# Side-chain swaps in a minibinder against an integration host factor-like protein

The target is a bacterial integration host factor-like helix-two turn-helix domain-containing protein.

Target sequence: MAAVKETASTAPQTPERSRQQRLEALRRANDIRSERARLKERLRKGELAITDVLSDPPPCVHTAKVLDLLLAVPKYGRVKANKVLERCRVSPSKTVNGLTPRQRKELVEVLRG

Starting binder sequence: MEKRILILELVDHQQFDPDVFAYVFKDKKGKEVVGVSDKEIENLTEDKLYLVTFYVLAEENGTIWADLTYGSVILINQ

Every structure and outcome here is a computed prediction, with no binding measurement behind it.

## 1. Met1→Leu, Val36→Arg and Asp67→Asn

Each mutant is built on and compared with the template, the best design so far, which at first is the starting binder. Here binder Met1 grazes target Arg19, binder Val36 rests on target Leu26, and binder Asp67 forms a salt bridge with target Arg22.

With the three swaps, the mutant scores below the template and is set aside. It cannot be placed reliably on the target. Adding positive charge and removing negative charge near target arginines is a plausible cause, but the swaps cannot be judged separately.

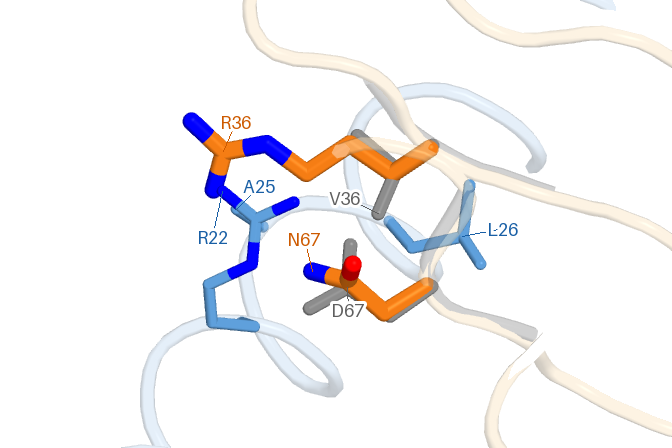
Val36→Arg and Asp67→Asn laid onto the template's pose, with old side chains in gray, new ones in orange, and target Arg22, Ala25 and Leu26 in blue. In every panel, a dashed line is a polar contact in that particular model; the text goes by what most predictions agree on, which may be fewer bonds.

## 2. Ala58→Phe

Binder Ala58, on strand 4, lies against target Leu23. When its methyl group gives way to an aromatic side chain, the modelled interface deteriorates. No trustworthy arrangement of the complex emerges, so crowding against the target helix is only a guess.

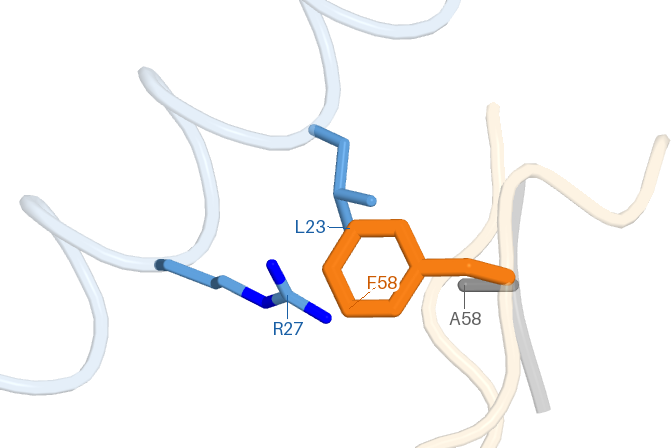
Ala58→Phe laid onto the template's pose, near target Leu23 and Arg27.

## 3. Phe16→Leu, Leu57→Met and Glu60→Asp

Binder Phe16 covers target Ala29, Ile32, Arg33 and Arg36, while binder Leu57 sits among target Arg19, Arg22 and Leu23. Binder Glu60 pairs with the opposite charge of target Arg27.

This mutant is expected to be a weaker binder, and its contacts are too uncertain to read. Each swap preserves charge or hydrophobic character, so altered shape and reach may be responsible.

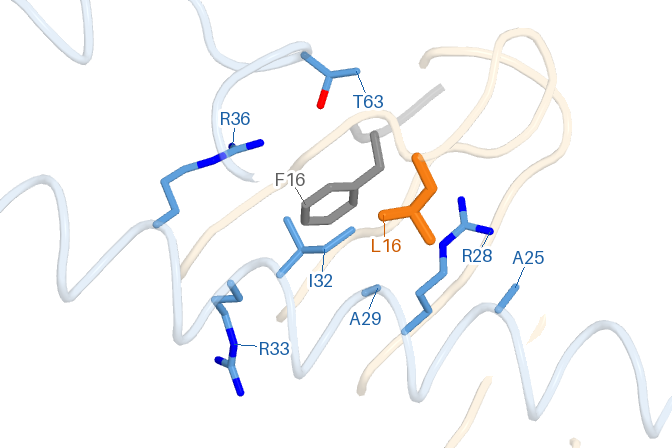
Phe16→Leu among target residues including Ala29, Ile32, Arg33 and Arg36.

## 4. Val34→Lys

On strand 3, binder Val34 touches target Leu26 and Asn30. With lysine in its place, the modelled interface improves greatly, and this mutant becomes the template.

Binder Lys34 leaves target Leu26 but lies along target Asn30 and hydrogen-bonds to it. Binder Asp12 also comes into contact with target Arg33. The likely advantage is that lysine offers both a hydrocarbon stem for packing and a donor for the asparagine, whereas the valine side chain cannot hydrogen-bond.

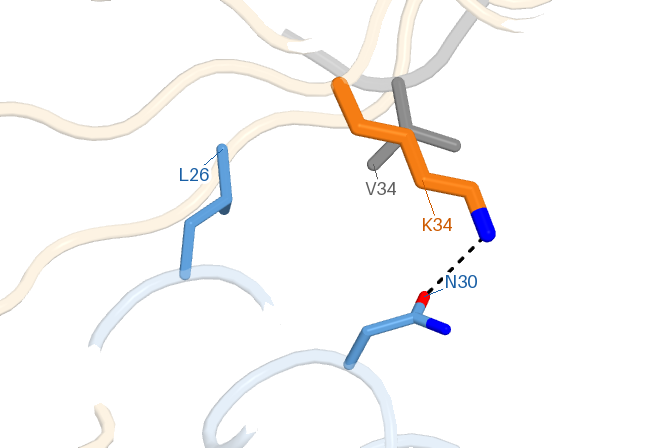
Val34→Lys beside target Leu26 and Asn30.

## 5. Ala58→Phe, Glu60→Tyr and Trp65→Met

Binder Ala58 and Glu60 meet target Leu23 and Arg27, respectively. Binder Trp65, on strand 5, spreads across target Leu23, Leu26, Arg27 and Asn30.

The triple mutant scores far below the template and has no dependable binding geometry. Ala58→Phe is unfavorable alone in mutant 2 and may contribute again, but the share of the other swaps is unknown.

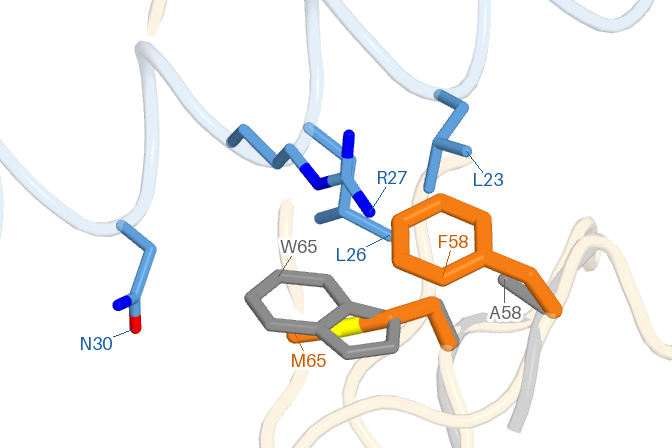
Trp65→Met and Ala58→Phe laid onto the template's pose, with target Leu23, Leu26, Arg27 and Asn30.

## 6. Asp67→Ile

Binder Asp67, also on strand 5, lies against target Arg22 in a salt bridge. With isoleucine here, the design is expected to be a much weaker binder, and its position on the target becomes uncertain. A branched hydrocarbon cannot balance arginine's charge, which suggests that this ion pair helps anchor the complex.

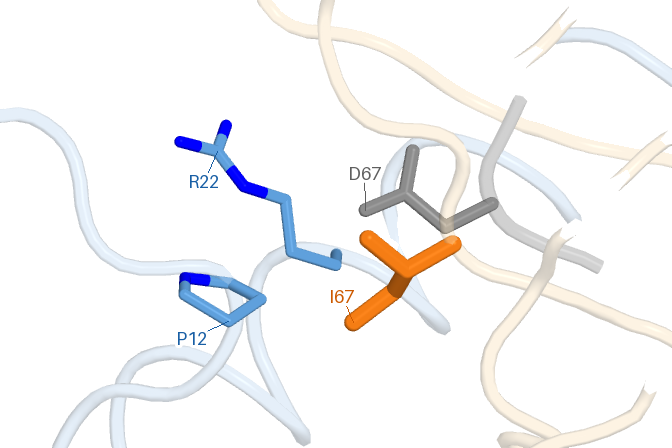
Asp67→Ile with target Pro12 and Arg22.

## 7. Asp12→Trp

Binder Asp12, on strand 1, touches target Arg33 and forms a salt bridge with it. The tryptophan mutant scores below the template.

The ring still meets that arginine, but the salt bridge is gone and the binder shifts. Binder Leu57 gains a backbone hydrogen bond to target Arg19, while binder Lys34 approaches the like charge of target Arg33. Poorer charge matching probably outweighs the new bond.

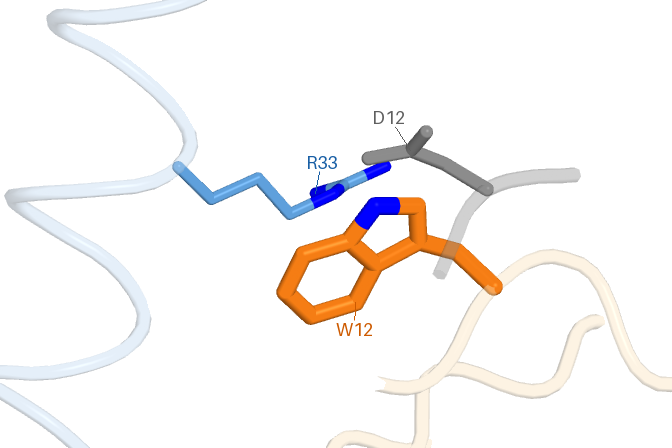
Asp12→Trp next to target Arg33.

## 8. Glu40→Tyr

Binder Glu40 occupies a loop and has no lasting contact with the target. On swapping it for tyrosine, the modelled interface deteriorates.

The tyrosine finds no partner either. Elsewhere, binder Val20 reaches target Ala25, and target Arg33 loses its packing with binder Asp12 and lies close to binder Lys34. Any effect is presumably indirect, perhaps from lost negative charge in a binder facing an arginine-rich helix.

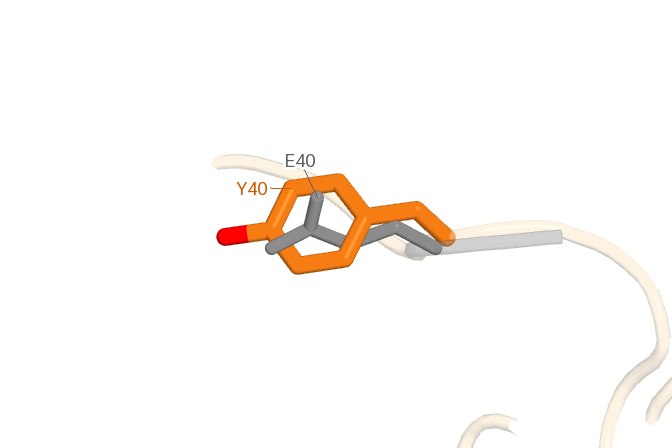
Glu40→Tyr, with the template laid onto the mutant's pose and no target residue near enough to draw.

## 9. Glu40→Leu

The same loop glutamate, clear of the target, now becomes leucine. This mutant is expected to be a weaker binder than the template.

The leucine makes no steady contact, and binder Phe16 loses touch with target Arg33 and Arg36. Local contacts explain neither result at position 40, although both swaps remove an acid, which fits a longer-range electrostatic effect.

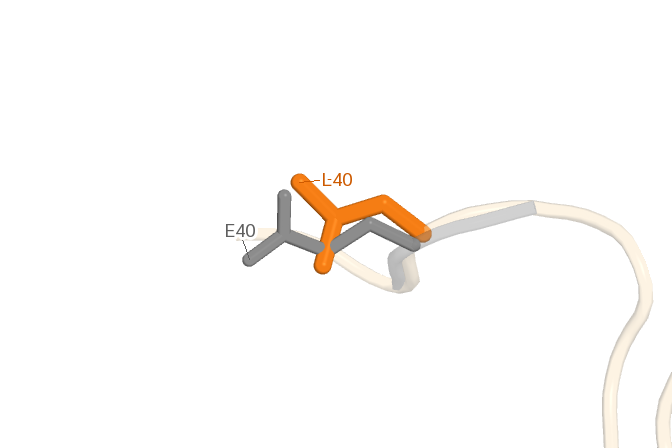
Glu40→Leu, with the template laid onto the mutant's pose and no target residue within drawing range.

## 10. Phe16→Arg

Binder Phe16, on strand 1, lays its ring over target Ala29, Ile32, Arg33 and Arg36, and makes a backbone hydrogen bond to target Thr63. Arginine here scores far below the template, leaving no credible model of the complex. The likely problem is a long, positive side chain on a hydrophobic patch already bordered by arginines.

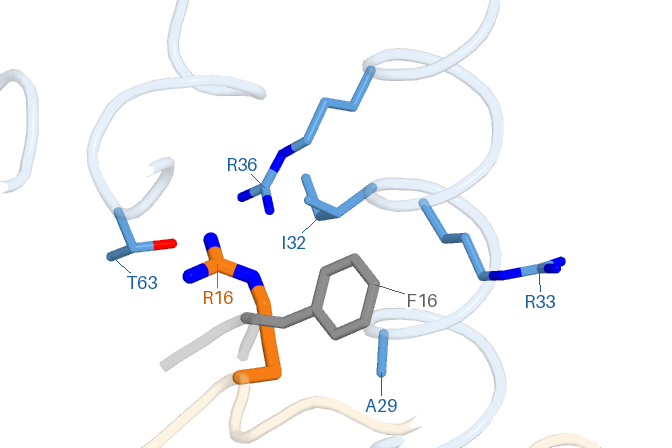
Phe16→Arg facing target Ala29, Ile32, Arg33, Arg36 and Thr63.

## 11. Gly35→Leu, Trp65→Thr and Ala66→Leu

Binder Gly35 and Ala66 only brush target Leu26, whereas binder Trp65 covers it along with target Leu23, Arg27 and Asn30. The swaps enlarge the small residues and shrink the large one.

The modelled interface deteriorates sharply, and no new contacts can be assigned with confidence. The leucines might disturb the binder's sheet, or threonine might cover too little of the helix; this mutant cannot distinguish the two.

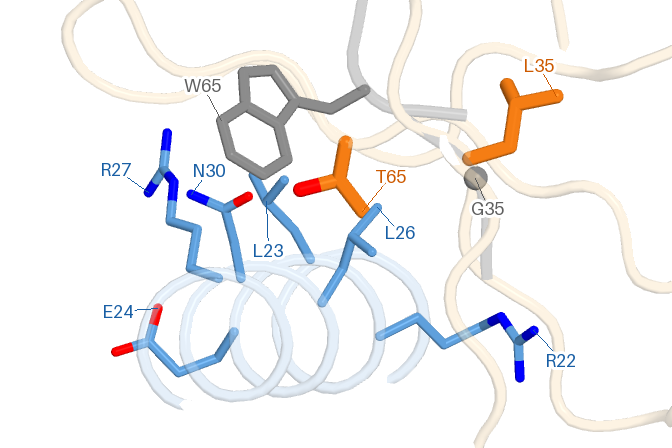
Trp65→Thr and Gly35→Leu laid onto the template's pose, near target Leu23, Leu26, Arg27 and Asn30.

## 12. Val11→Glu

Binder Val11, on strand 1, makes only glancing contact with target Arg33. The glutamate mutant scores about level with the template and is not kept. Its carboxylate finds no steady partner, so adding an acid near this positive surface is apparently not enough by itself.

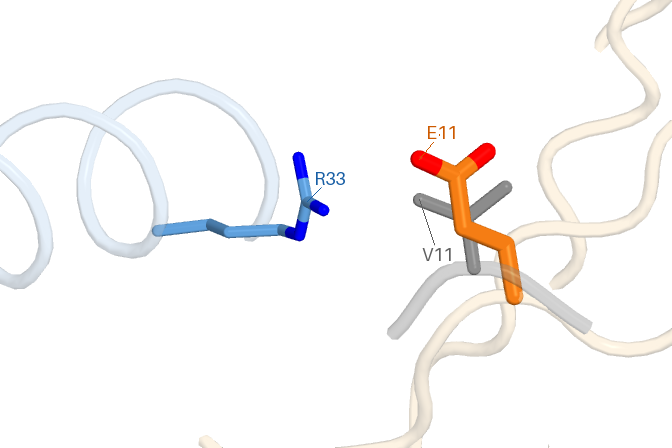
Val11→Glu near target Arg33.

## 13. Val24→Phe

Binder Val24, on strand 2, leans on target Arg33. With phenylalanine, the design is expected to be a stronger binder and takes over as the template.

The ring keeps the same partner, probably offering a broader face to the arginine's stem and flat, charged tip. The gain comes even though target Arg33 loses its packing with binder Asp12 and now sits near the positive binder Lys34.

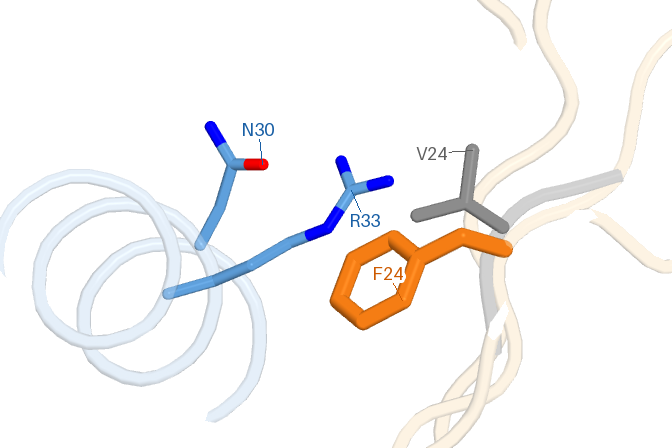
Val24→Phe with target Asn30 and Arg33.

## 14. Phe16→Leu, Phe24→Leu and Glu60→Asp

Binder Phe16 occupies the patch around target Ala29 and Ile32, binder Phe24 rests on target Arg33, and binder Glu60 bridges to target Arg27. Together, the swaps score far below the template.

The binder shifts. Its Leu16 now touches target Ala25 and Ala29, without the backbone bond to target Thr63; its Leu24 retains target Arg33; and its Asp60 has no stable partner. Binder Asp17 gains a salt bridge to target Arg28, while binder Ala58 leaves target Leu23. The changed seating may explain the loss, but no single swap can be blamed.

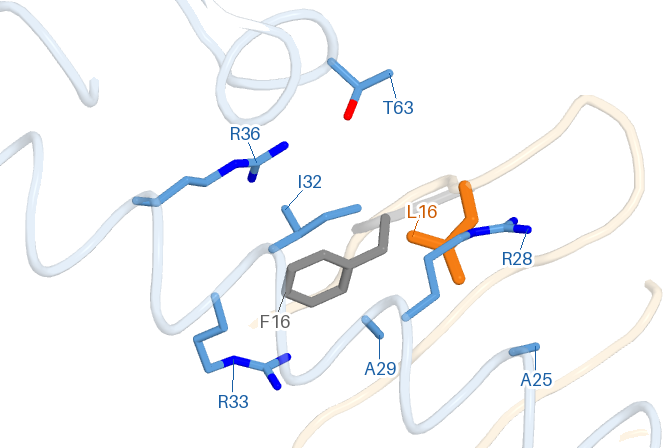
Phe16→Leu with target residues including Ala25, Arg28, Ala29 and Thr63.

## 15. Lys34→Tyr

Binder Lys34 lies against target Asn30 and hydrogen-bonds to it, close to the like charge of target Arg33. With tyrosine, the modelled interface deteriorates.

The ring still touches the asparagine but makes no hydrogen bond. In this template, that bond seems to be worth more than relief from the charge repulsion.

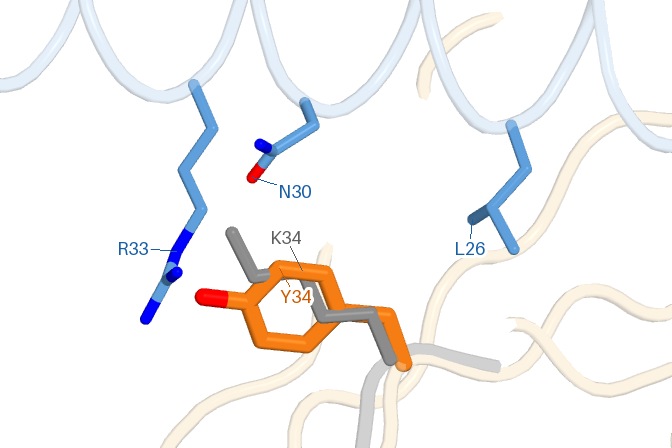
Lys34→Tyr beside target Leu26, Asn30 and Arg33.

## 16. Phe16→Ser

Binder Phe16, spanning target Ala29, Ile32, Arg33 and Arg36, is cut down to serine. The mutant scores about the same as the template, which stays in place.

Serine keeps the contact with target Ala29 and the backbone bond to target Thr63, and binder Gln15 adds its own backbone bond to that threonine. Binder Gln14 trades its hydrogen bond to target Arg36 for one to the backbone of target Ala29, and settles against target Arg33. These neighbors appear to compensate for the missing ring.

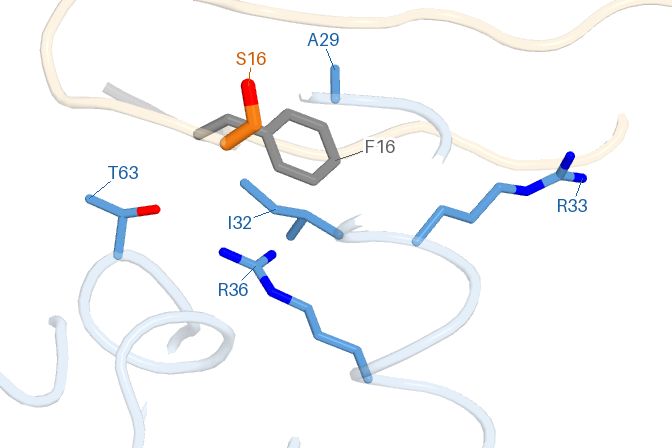
Phe16→Ser facing target Ala29, Ile32, Arg33, Arg36 and Thr63.

## 17. Phe16→Ala, Phe24→Tyr and Glu60→Lys

These swaps remove the binder's ring over target Ala29 and Ile32, add a hydroxyl to its ring on target Arg33, and reverse the charge paired with target Arg27. The mutant scores above the template and replaces it.

Binder Ala16 touches target Ala29 and Ile32 and keeps the backbone bond to target Thr63. Binder Tyr24 stays on target Arg33 and hydrogen-bonds to target Asn30, while binder Lys34 withdraws from both. Binder Asp12 and Gln14 close in on target Arg33, and the glutamine bonds to the backbone of target Ala29. Binder Lys60 faces the like charge of target Arg27. Gains around positions 16 and 24 plausibly outweigh that repulsion, though no swap is tested alone.

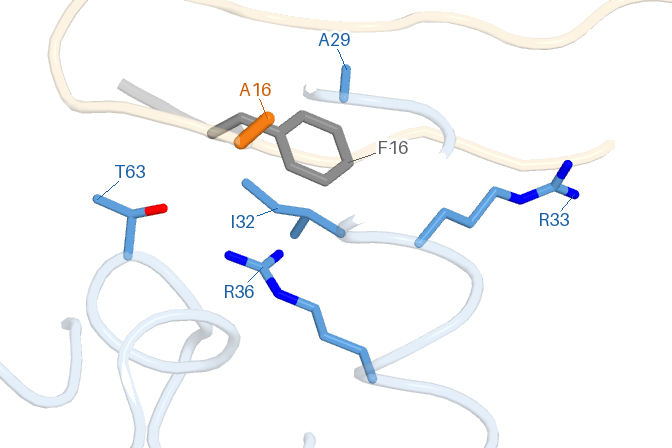
Phe16→Ala with target Ala29, Ile32, Arg33, Arg36 and Thr63.

## 18. Asp17→Ser

Binder Asp17, on strand 1, just reaches target Arg28 and Thr63. Serine leaves the modelled interface essentially unchanged, and the swap is not carried forward. Only a faint contact with the threonine remains, suggesting that the acid contributes little in this arrangement.

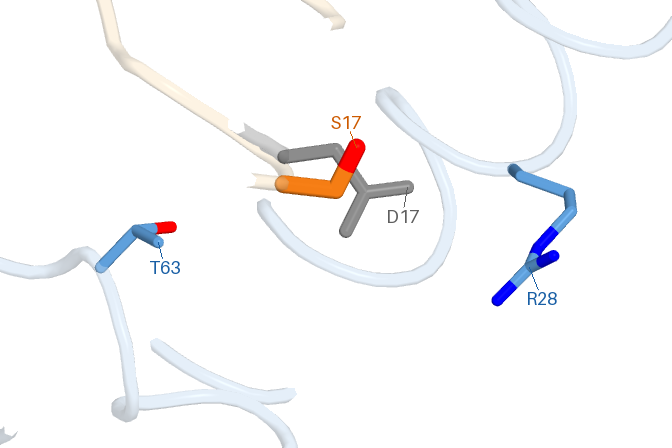
Asp17→Ser near target Arg28 and Thr63.

## 19. Trp65→Tyr

In the current template, binder Trp65 covers target Leu23, Leu26 and Arg27. The tyrosine mutant is expected to bind about equally well, so the template stands.

The smaller ring keeps both leucines but loses the arginine. Also lost are the contact of binder Met1 with target Arg19, the hydrogen bond of binder Tyr24 to target Asn30, and the salt bridge of binder Asp38 with target Arg22. Covering the leucines may be the ring's main job; the contacts do not explain why the other losses cost so little.

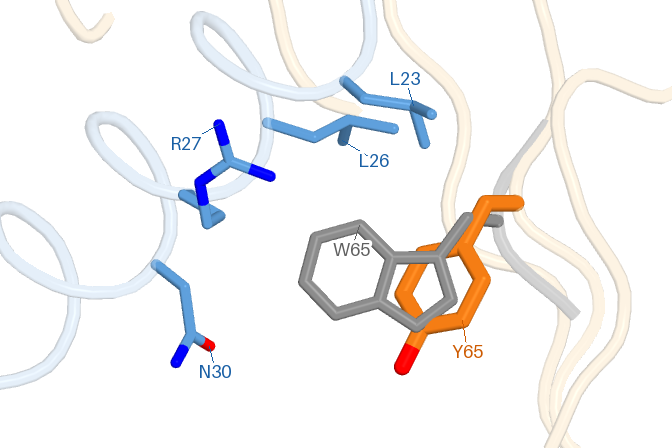
Trp65→Tyr beside target Leu23, Leu26, Arg27 and Asn30.

## The resulting design

The best design overall is mutant 17, which scores far above the starting binder and has a confidently predicted interface. Its net swaps are Phe16→Ala, Val24→Tyr, Val34→Lys and Glu60→Lys.

Final binder sequence: MEKRILILELVDHQQADPDVFAYYFKDKKGKEVKGVSDKEIENLTEDKLYLVTFYVLAEKNGTIWADLTYGSVILINQ

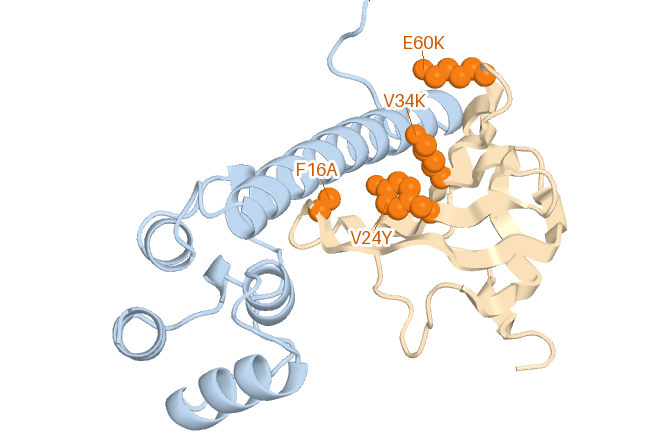
The whole final complex, with the target in pale blue, the binder in pale orange and side chains that differ from the start as orange spheres.

## What this target wants from a binder

The predictions favor a sheet that covers the hydrophobic residues of an arginine-rich helix and supplies well-placed acids. Around target Arg22, they favor binder Asp67, supported by a salt bridge from binder Asp38 and a hydrogen bond from binder Thr69. Target Leu23 and Leu26 are covered by the binder's hydrophobic Val36 and Leu57 and an aromatic residue at 65, where tryptophan and tyrosine fare alike.

Further along, target Arg33 is best served by an acid at binder position 12 and an aromatic ring at 24. Target Asn30 appears to reward a hydrogen-bonding partner, either binder Lys34 or binder Tyr24. Binder position 16 accepts phenylalanine or a small residue over target Ala29, with the strand's backbone bonded to target Thr63.

The predictions disfavor arginine at binder position 16, phenylalanine at 58, valine or tyrosine in place of Lys34, and hydrophobic or aromatic replacements for the acids at 12, 40 and 67. Net charge alone is a poor guide: an extra acid at 11 brings no predicted gain, and the best design carries two added lysines.